# Reshaping a minibinder against a YgiT-type zinc finger protein

Target, a YgiT-type zinc finger protein from Chloroflexota: MGLKEPPRIGKLPPKYIFVLNPYTDARFTRCPGCGKKTKLRKVPLFIHVDPMNPVVLGKTCRYCPDCDLLIVHQDELEVQLAALFAEHDPTLIGNDYLVIGTVERRAWREGMKQPKSIPEMLEHLHDFKEVRTVEVQPAGWYPADEPPIQEKHPTGQRKKRRRRRRR

Starting binder, 78 residues: MEELLKEFLEILDEAYEEYMKNEIDRKKVDERVKRKLYKMILLNLREGVINEEEAKAIHKELKRLIKERYKEYKKKRR

The site on the target included an N-terminal loop (Gly2 to Lys11), a loop carrying Asp50, Pro51 and Met52, strand residues such as Phe46, His48 and Leu98, and the helical Ile118, Pro119 and Leu122. The binder faced it mainly with its second and third helices. All structures and binding outcomes here were computed, and none was measured.

Each variant was built on the current lead, the best design up to that point, and compared with it.

## The two ends of helix 2

The first substitution, E31V, replaced a binder glutamate that only grazed the target's Leu98. The variant was predicted to bind worse and was set aside. Val31 found no lasting contact, though the binder's Ala15 reached the target's Leu3. Valine's modest helix propensity may have contributed.

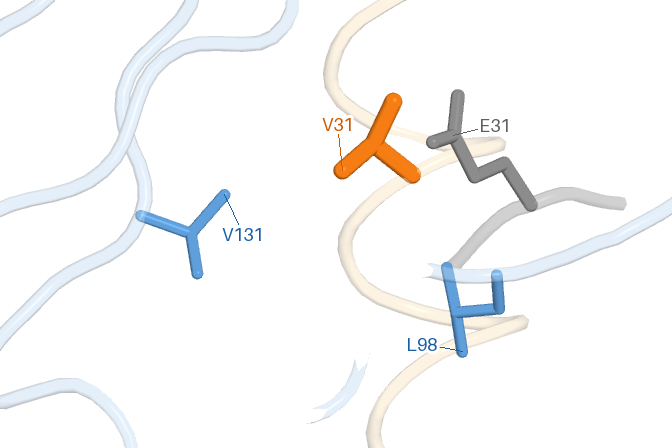
E31V near the target's Leu98 and Val131, with the old side chain gray, the new one orange and target residues blue. Here and below, any dashes link polar atoms that lie close in one sampled model; only those that persist from model to model count as bonds in the text.

K28R and E31W came together, changing that glutamate and a binder loop lysine salt-bridged to the target's Asp145. The pair made the binder a poorer partner in the prediction. Arg28 merely brushed the target's Glu146, and Trp31 its Ala144. The salt bridge was gone, as was the hydrogen bond from the binder's Arg35 to the target's Val99 backbone, and either loss could have mattered.

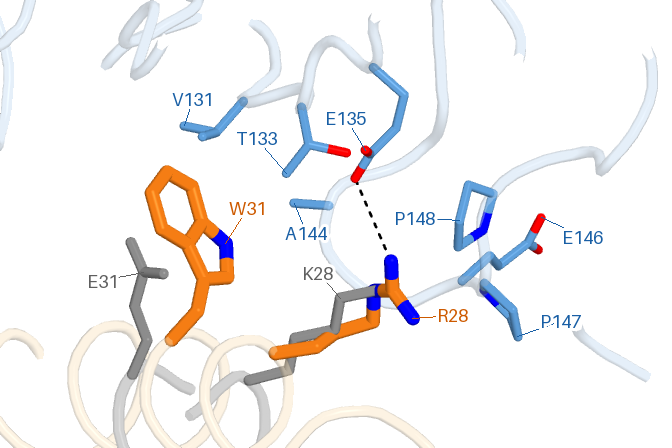
K28R and E31W with target residues including Val131, Ala144 and Glu146.

R46M changed a binder arginine that hydrogen-bonded to the target's Ile9 backbone and lay against Leu122 and the like-charged Lys11. The bottom line was poorer predicted binding. Met46 touched the target's Pro119 and Leu122 but could not supply the hydrogen bond, and the binder's Lys39 lost its own bond to the target's Pro7. Those backbone anchors were probably worth more than relief from charge repulsion.

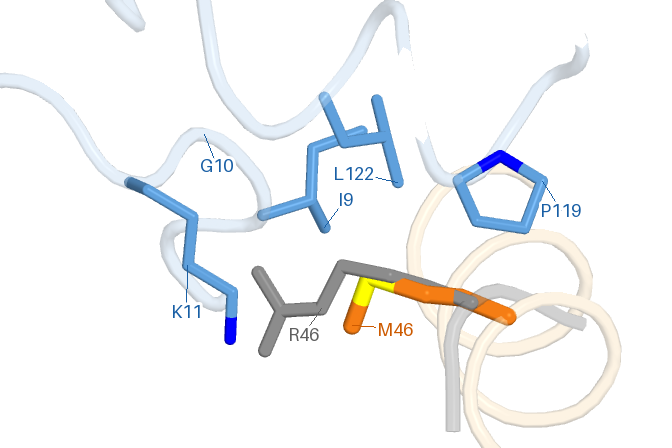
R46M beside the target's Ile9, Lys11, Pro119 and Leu122.

## The middle of helix 2

K28I and Y38I replaced the binder lysine paired with Asp145 and a binder tyrosine resting on the target's His48. Predicted affinity improved, and this variant became the current lead. Ile28 only skimmed the target's Thr133, while Ile38 kept His48 and added Leu98. A compact hydrophobic side chain plausibly suited that strand surface, although neither substitution was tried alone. Evidently the Asp145 salt bridge was dispensable.

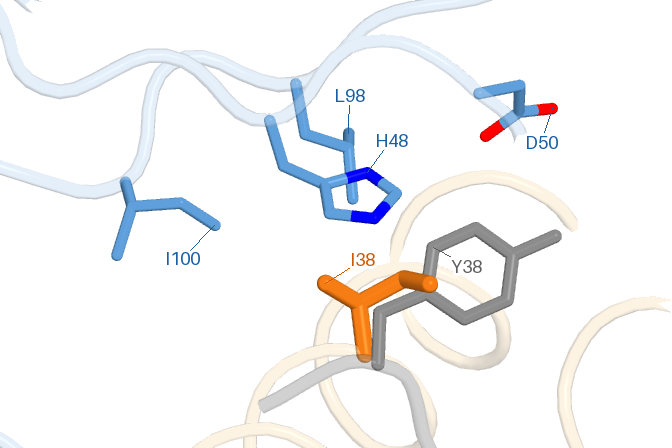
Y38I among the target's His48, Asp50, Leu98 and Ile100.

The next variant combined E31R, L42E and A55Q. The binder's Glu31 had been near the target's Leu98, Leu42 against Ile9 and Met52, and Ala55 against Met52. With these swapped in, predicted binding was far weaker. No reliable bound arrangement emerged, so there were no contacts to read. Putting a charged glutamate into hydrophobic surroundings at position 42 was a likely cause, but the other changes could have shared the blame.

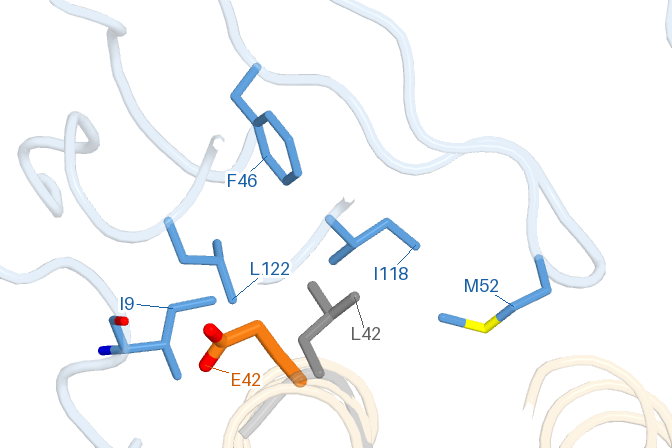
L42E, overlaid on the earlier design's pose, with the target's Ile9, Phe46, Met52, Ile118 and Leu122.

## Helix 3 and the loop before helix 2

H59T replaced a binder histidine that touched the target's Asp50 and Pro51, hydrogen-bonding to the former and to the latter's backbone. It left predicted binding about as it was, and the lead kept histidine. Thr59 gave up Asp50 but held the Pro51 bond, while the binder's Lys56 and Lys60 settled against that proline, perhaps compensating.

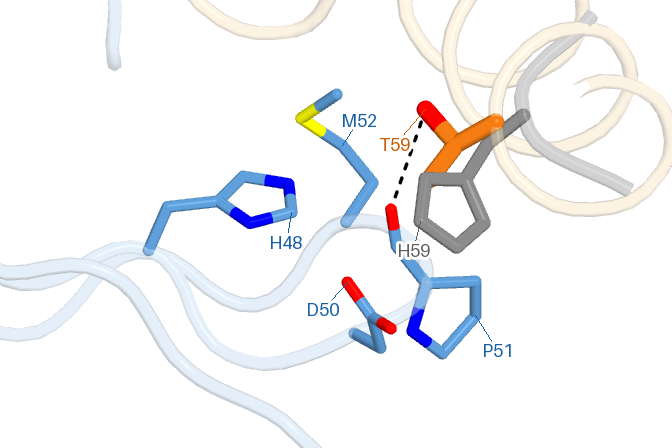
H59T facing the target's His48, Asp50, Pro51 and Met52.

K27E reversed the charge of a binder loop residue that had no stable contact with the target. This variant was predicted to bind better and became the lead. Glu27 had no stable partner either, but the binder repositioned and its Lys63 gained a salt bridge to the target's Asp96. Long-range attraction to the target's arginine-rich tail was possible, though no direct contact showed it.

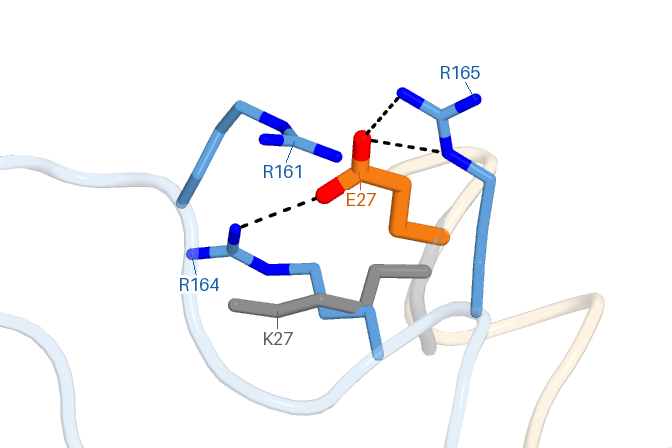
K27E with the target's Arg161, Arg164 and Arg165.

## The center of the interface and its surroundings

R32D, L42Y and K56M were introduced together. In the lead, the binder's Arg32 had no regular partner, Leu42 touched the target's Ile9, and Lys56 touched Met52. The combination raised predicted affinity, and all three were carried forward.

The binder shifted, and Tyr42 nestled among the target's Ile9, Phe46, His48, Met52, Pro54 and Ile118, hydrogen-bonding to His48. Met56 lay against the target's Pro51, while Asp32 stayed unengaged. A large ring with a polar tip seemed well matched to this mostly hydrophobic pocket, but this variant alone could not apportion the credit.

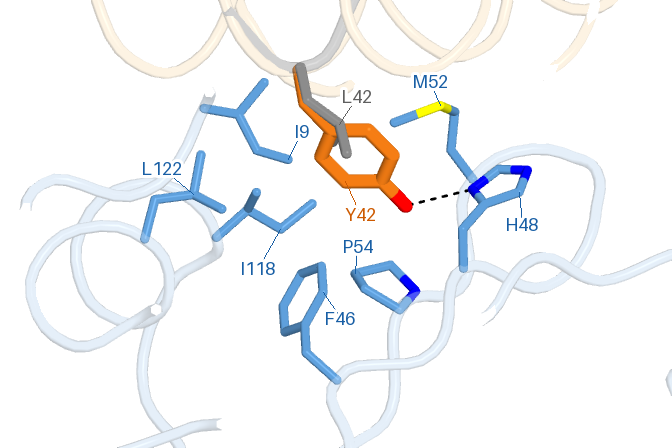
L42Y surrounded by the target's Ile9, Phe46, His48, Met52, Pro54, Ile118 and Leu122.

N22G, H59G and K71E altered two noncontacting binder residues and the histidine engaging the target's Asp50, Pro51 and Met52. The result was poorer predicted binding. Gly59 hardly reached Pro51 and, unlike threonine earlier, lost the bond to its backbone. That loss, or the destabilizing effect of glycines in two helices, could have explained the decline.

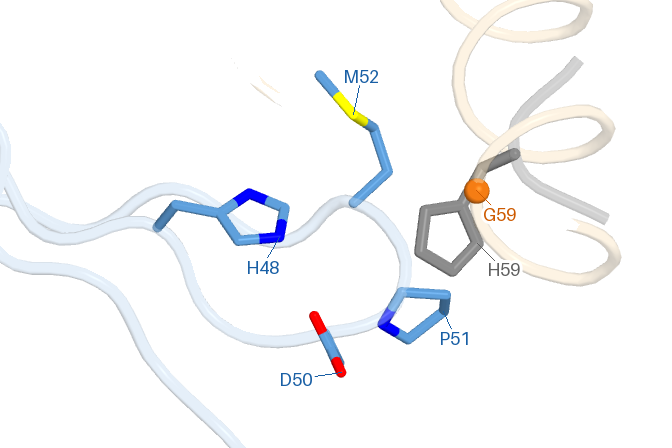
H59G opposite the target's His48, Asp50, Pro51 and Met52.

E14V, I38K and L45Y changed binder residues that touched the target's Leu3, its His48 and Leu98, and its Ile118, respectively. Predicted affinity fell far below that of the current lead. Val14 lost Leu3, Lys38 kept the old neighbors and formed a salt bridge with Asp50, and Tyr45 added Pro119. The binder also moved, its Glu31 and Lys34 leaving Leu98 and its Lys39 leaving Ile100. The new contacts apparently could not repay that disruption, whichever substitution caused it.

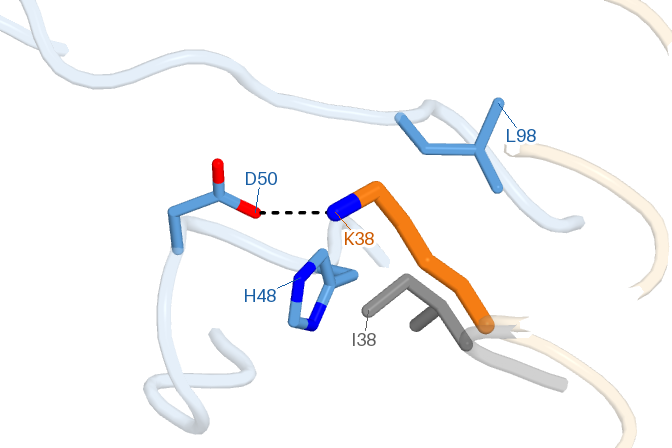
I38K near the target's His48, Asp50 and Leu98.

## The rim of the interface

K63V removed a helix 3 lysine that formed a salt bridge with the target's Asp50. With valine in its place, the binder was predicted to be weaker. Val63 did not engage the target, and some distant contacts with the target's Leu3 and Leu98 lapsed. Losing the charge pair was the simplest explanation.

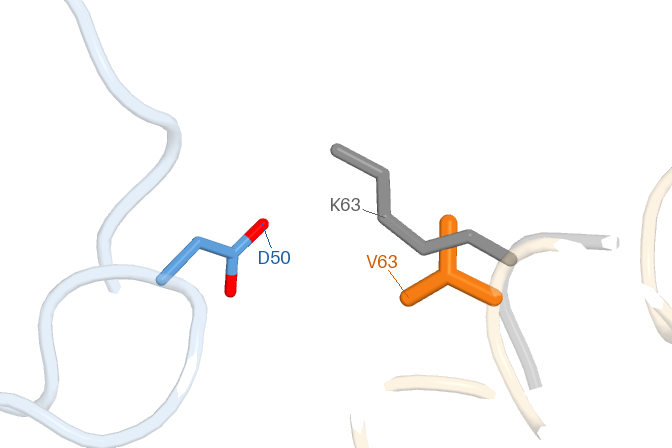
K63V and the target's Asp50.

E18L and R64N changed residues in helices 1 and 3 that made no persistent contact with the target. Their computed effect was to weaken binding. Neither new side chain reached the target, yet the binder's Glu31 and Lys34 lost Leu98 and its Arg35 lost the bond to Val99. Any effect was presumably indirect.

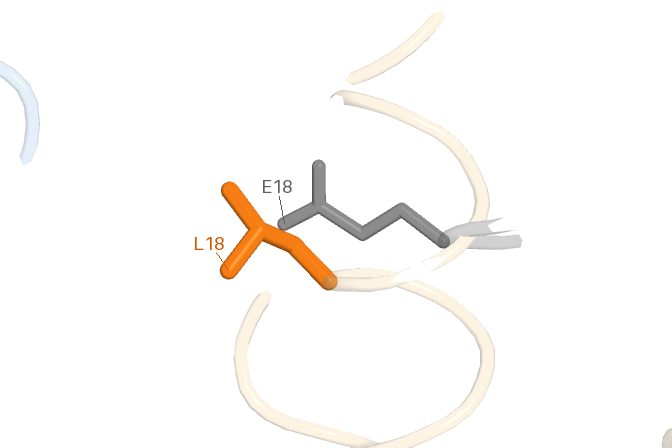
E18L, with no target residue close enough to be drawn.

E18L was then tried alone, replacing the same unengaged glutamate. It too was predicted to bind worse, so R64N was not needed for a decline. Leu18 lightly brushed the target's Met1, Gly2 and Leu3, and the binder shifted, again loosening its hold on Leu98. The leucine seemed to find too little surface to bury.

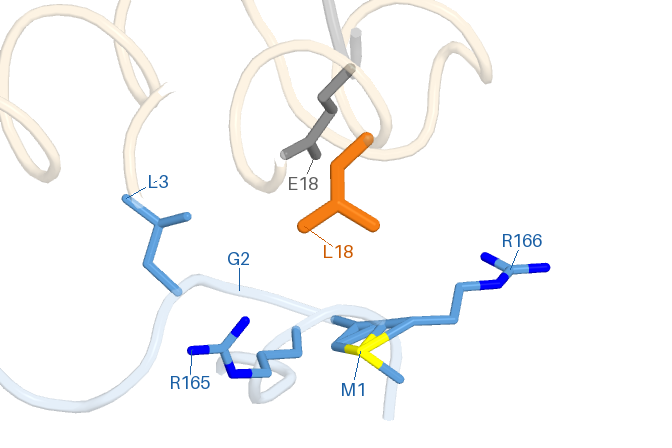
E18L with the target's Met1, Gly2, Leu3, Arg165 and Arg166.

## Helix 2 against the target's strands

E31Y replaced the binder glutamate that now rested against the target's Leu98. It lowered modelled affinity. Tyr31 kept that contact, but the binder's Lys34 lost Leu98 and its Arg35 lost the Val99 bond. Every replacement at position 31, alone or in combination, had removed the negative charge and fared worse, suggesting that the charge helped, although no salt bridge explained why.

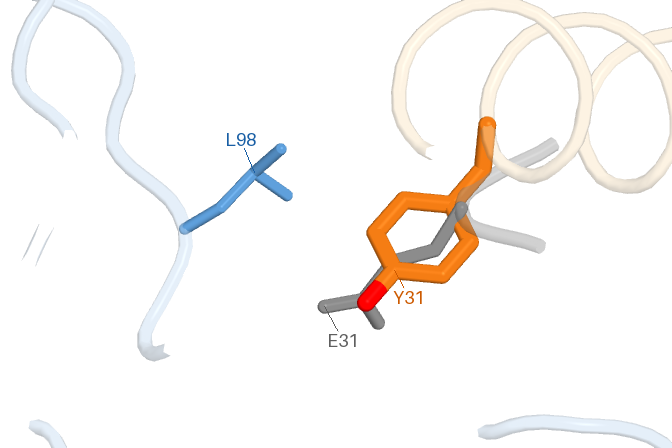
E31Y beside the target's Leu98.

Y42I replaced the binder tyrosine that filled the pocket and hydrogen-bonded to the target's His48. The bottom line was far poorer predicted binding. Ile42 touched only the target's Ile9 and Leu122, and the hydrogen bond was gone. This single substitution showed how heavily the lead depended on Tyr42, probably for both its reach and its hydroxyl.

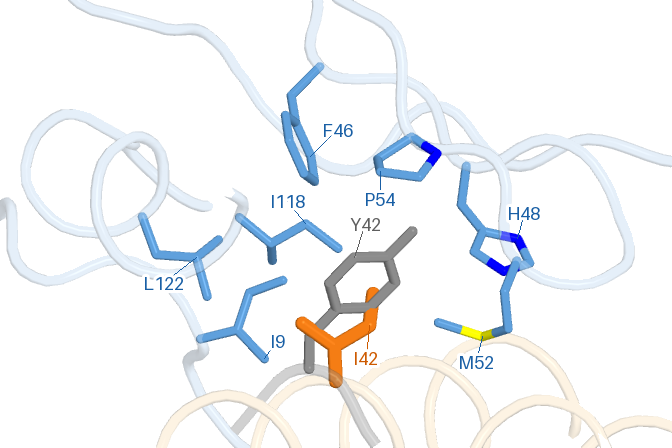
Y42I among the target's Ile9, Phe46, His48, Met52, Pro54, Ile118 and Leu122.

## What this target wants from a binder

The best design overall carried K27E, K28I, R32D, Y38I, L42Y and K56M. It was predicted to bind far better than the starting binder, with a confidently modelled interface.

Final binder: MEELLKEFLEILDEAYEEYMKNEIDREIVDEDVKRKLIKMIYLNLREGVINEEEAMAIHKELKRLIKERYKEYKKKRR

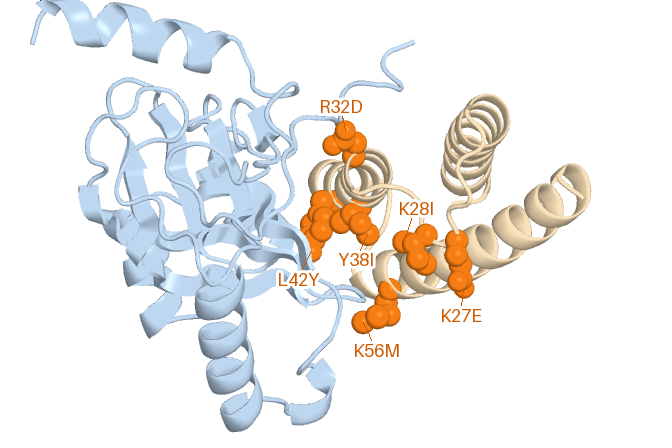
The whole final complex, with the target pale blue, the binder pale orange and side chains that differ from the start as orange spheres.

The predictions favored, above all, tyrosine at binder position 42, filling the pocket between the target's Ile9, Phe46, Met52 and Ile118 and bonding to His48. Hydrophobic Ile38 and Met56 flanked it, although each arrived with other substitutions.

Around that core, the favored design used Arg35, Lys39 and Arg46 to hydrogen-bond to the target's backbone, and Lys34, Lys39 and Lys63 to pair with its Asp96, Asp127 and Asp50. Position 59 accepted histidine or threonine, both able to bond to the target's Pro51 backbone. Glutamate was preferred at binder positions 18, 27 and 31, for reasons the contacts left unclear.

The predictions disfavored a smaller aliphatic residue at 42 and trading the binder's Arg46, Lys63 or rim glutamates for hydrophobic side chains. On the less certain evidence of combined substitutions, they also argued against charges at 38 or 42 and glycines within the helices.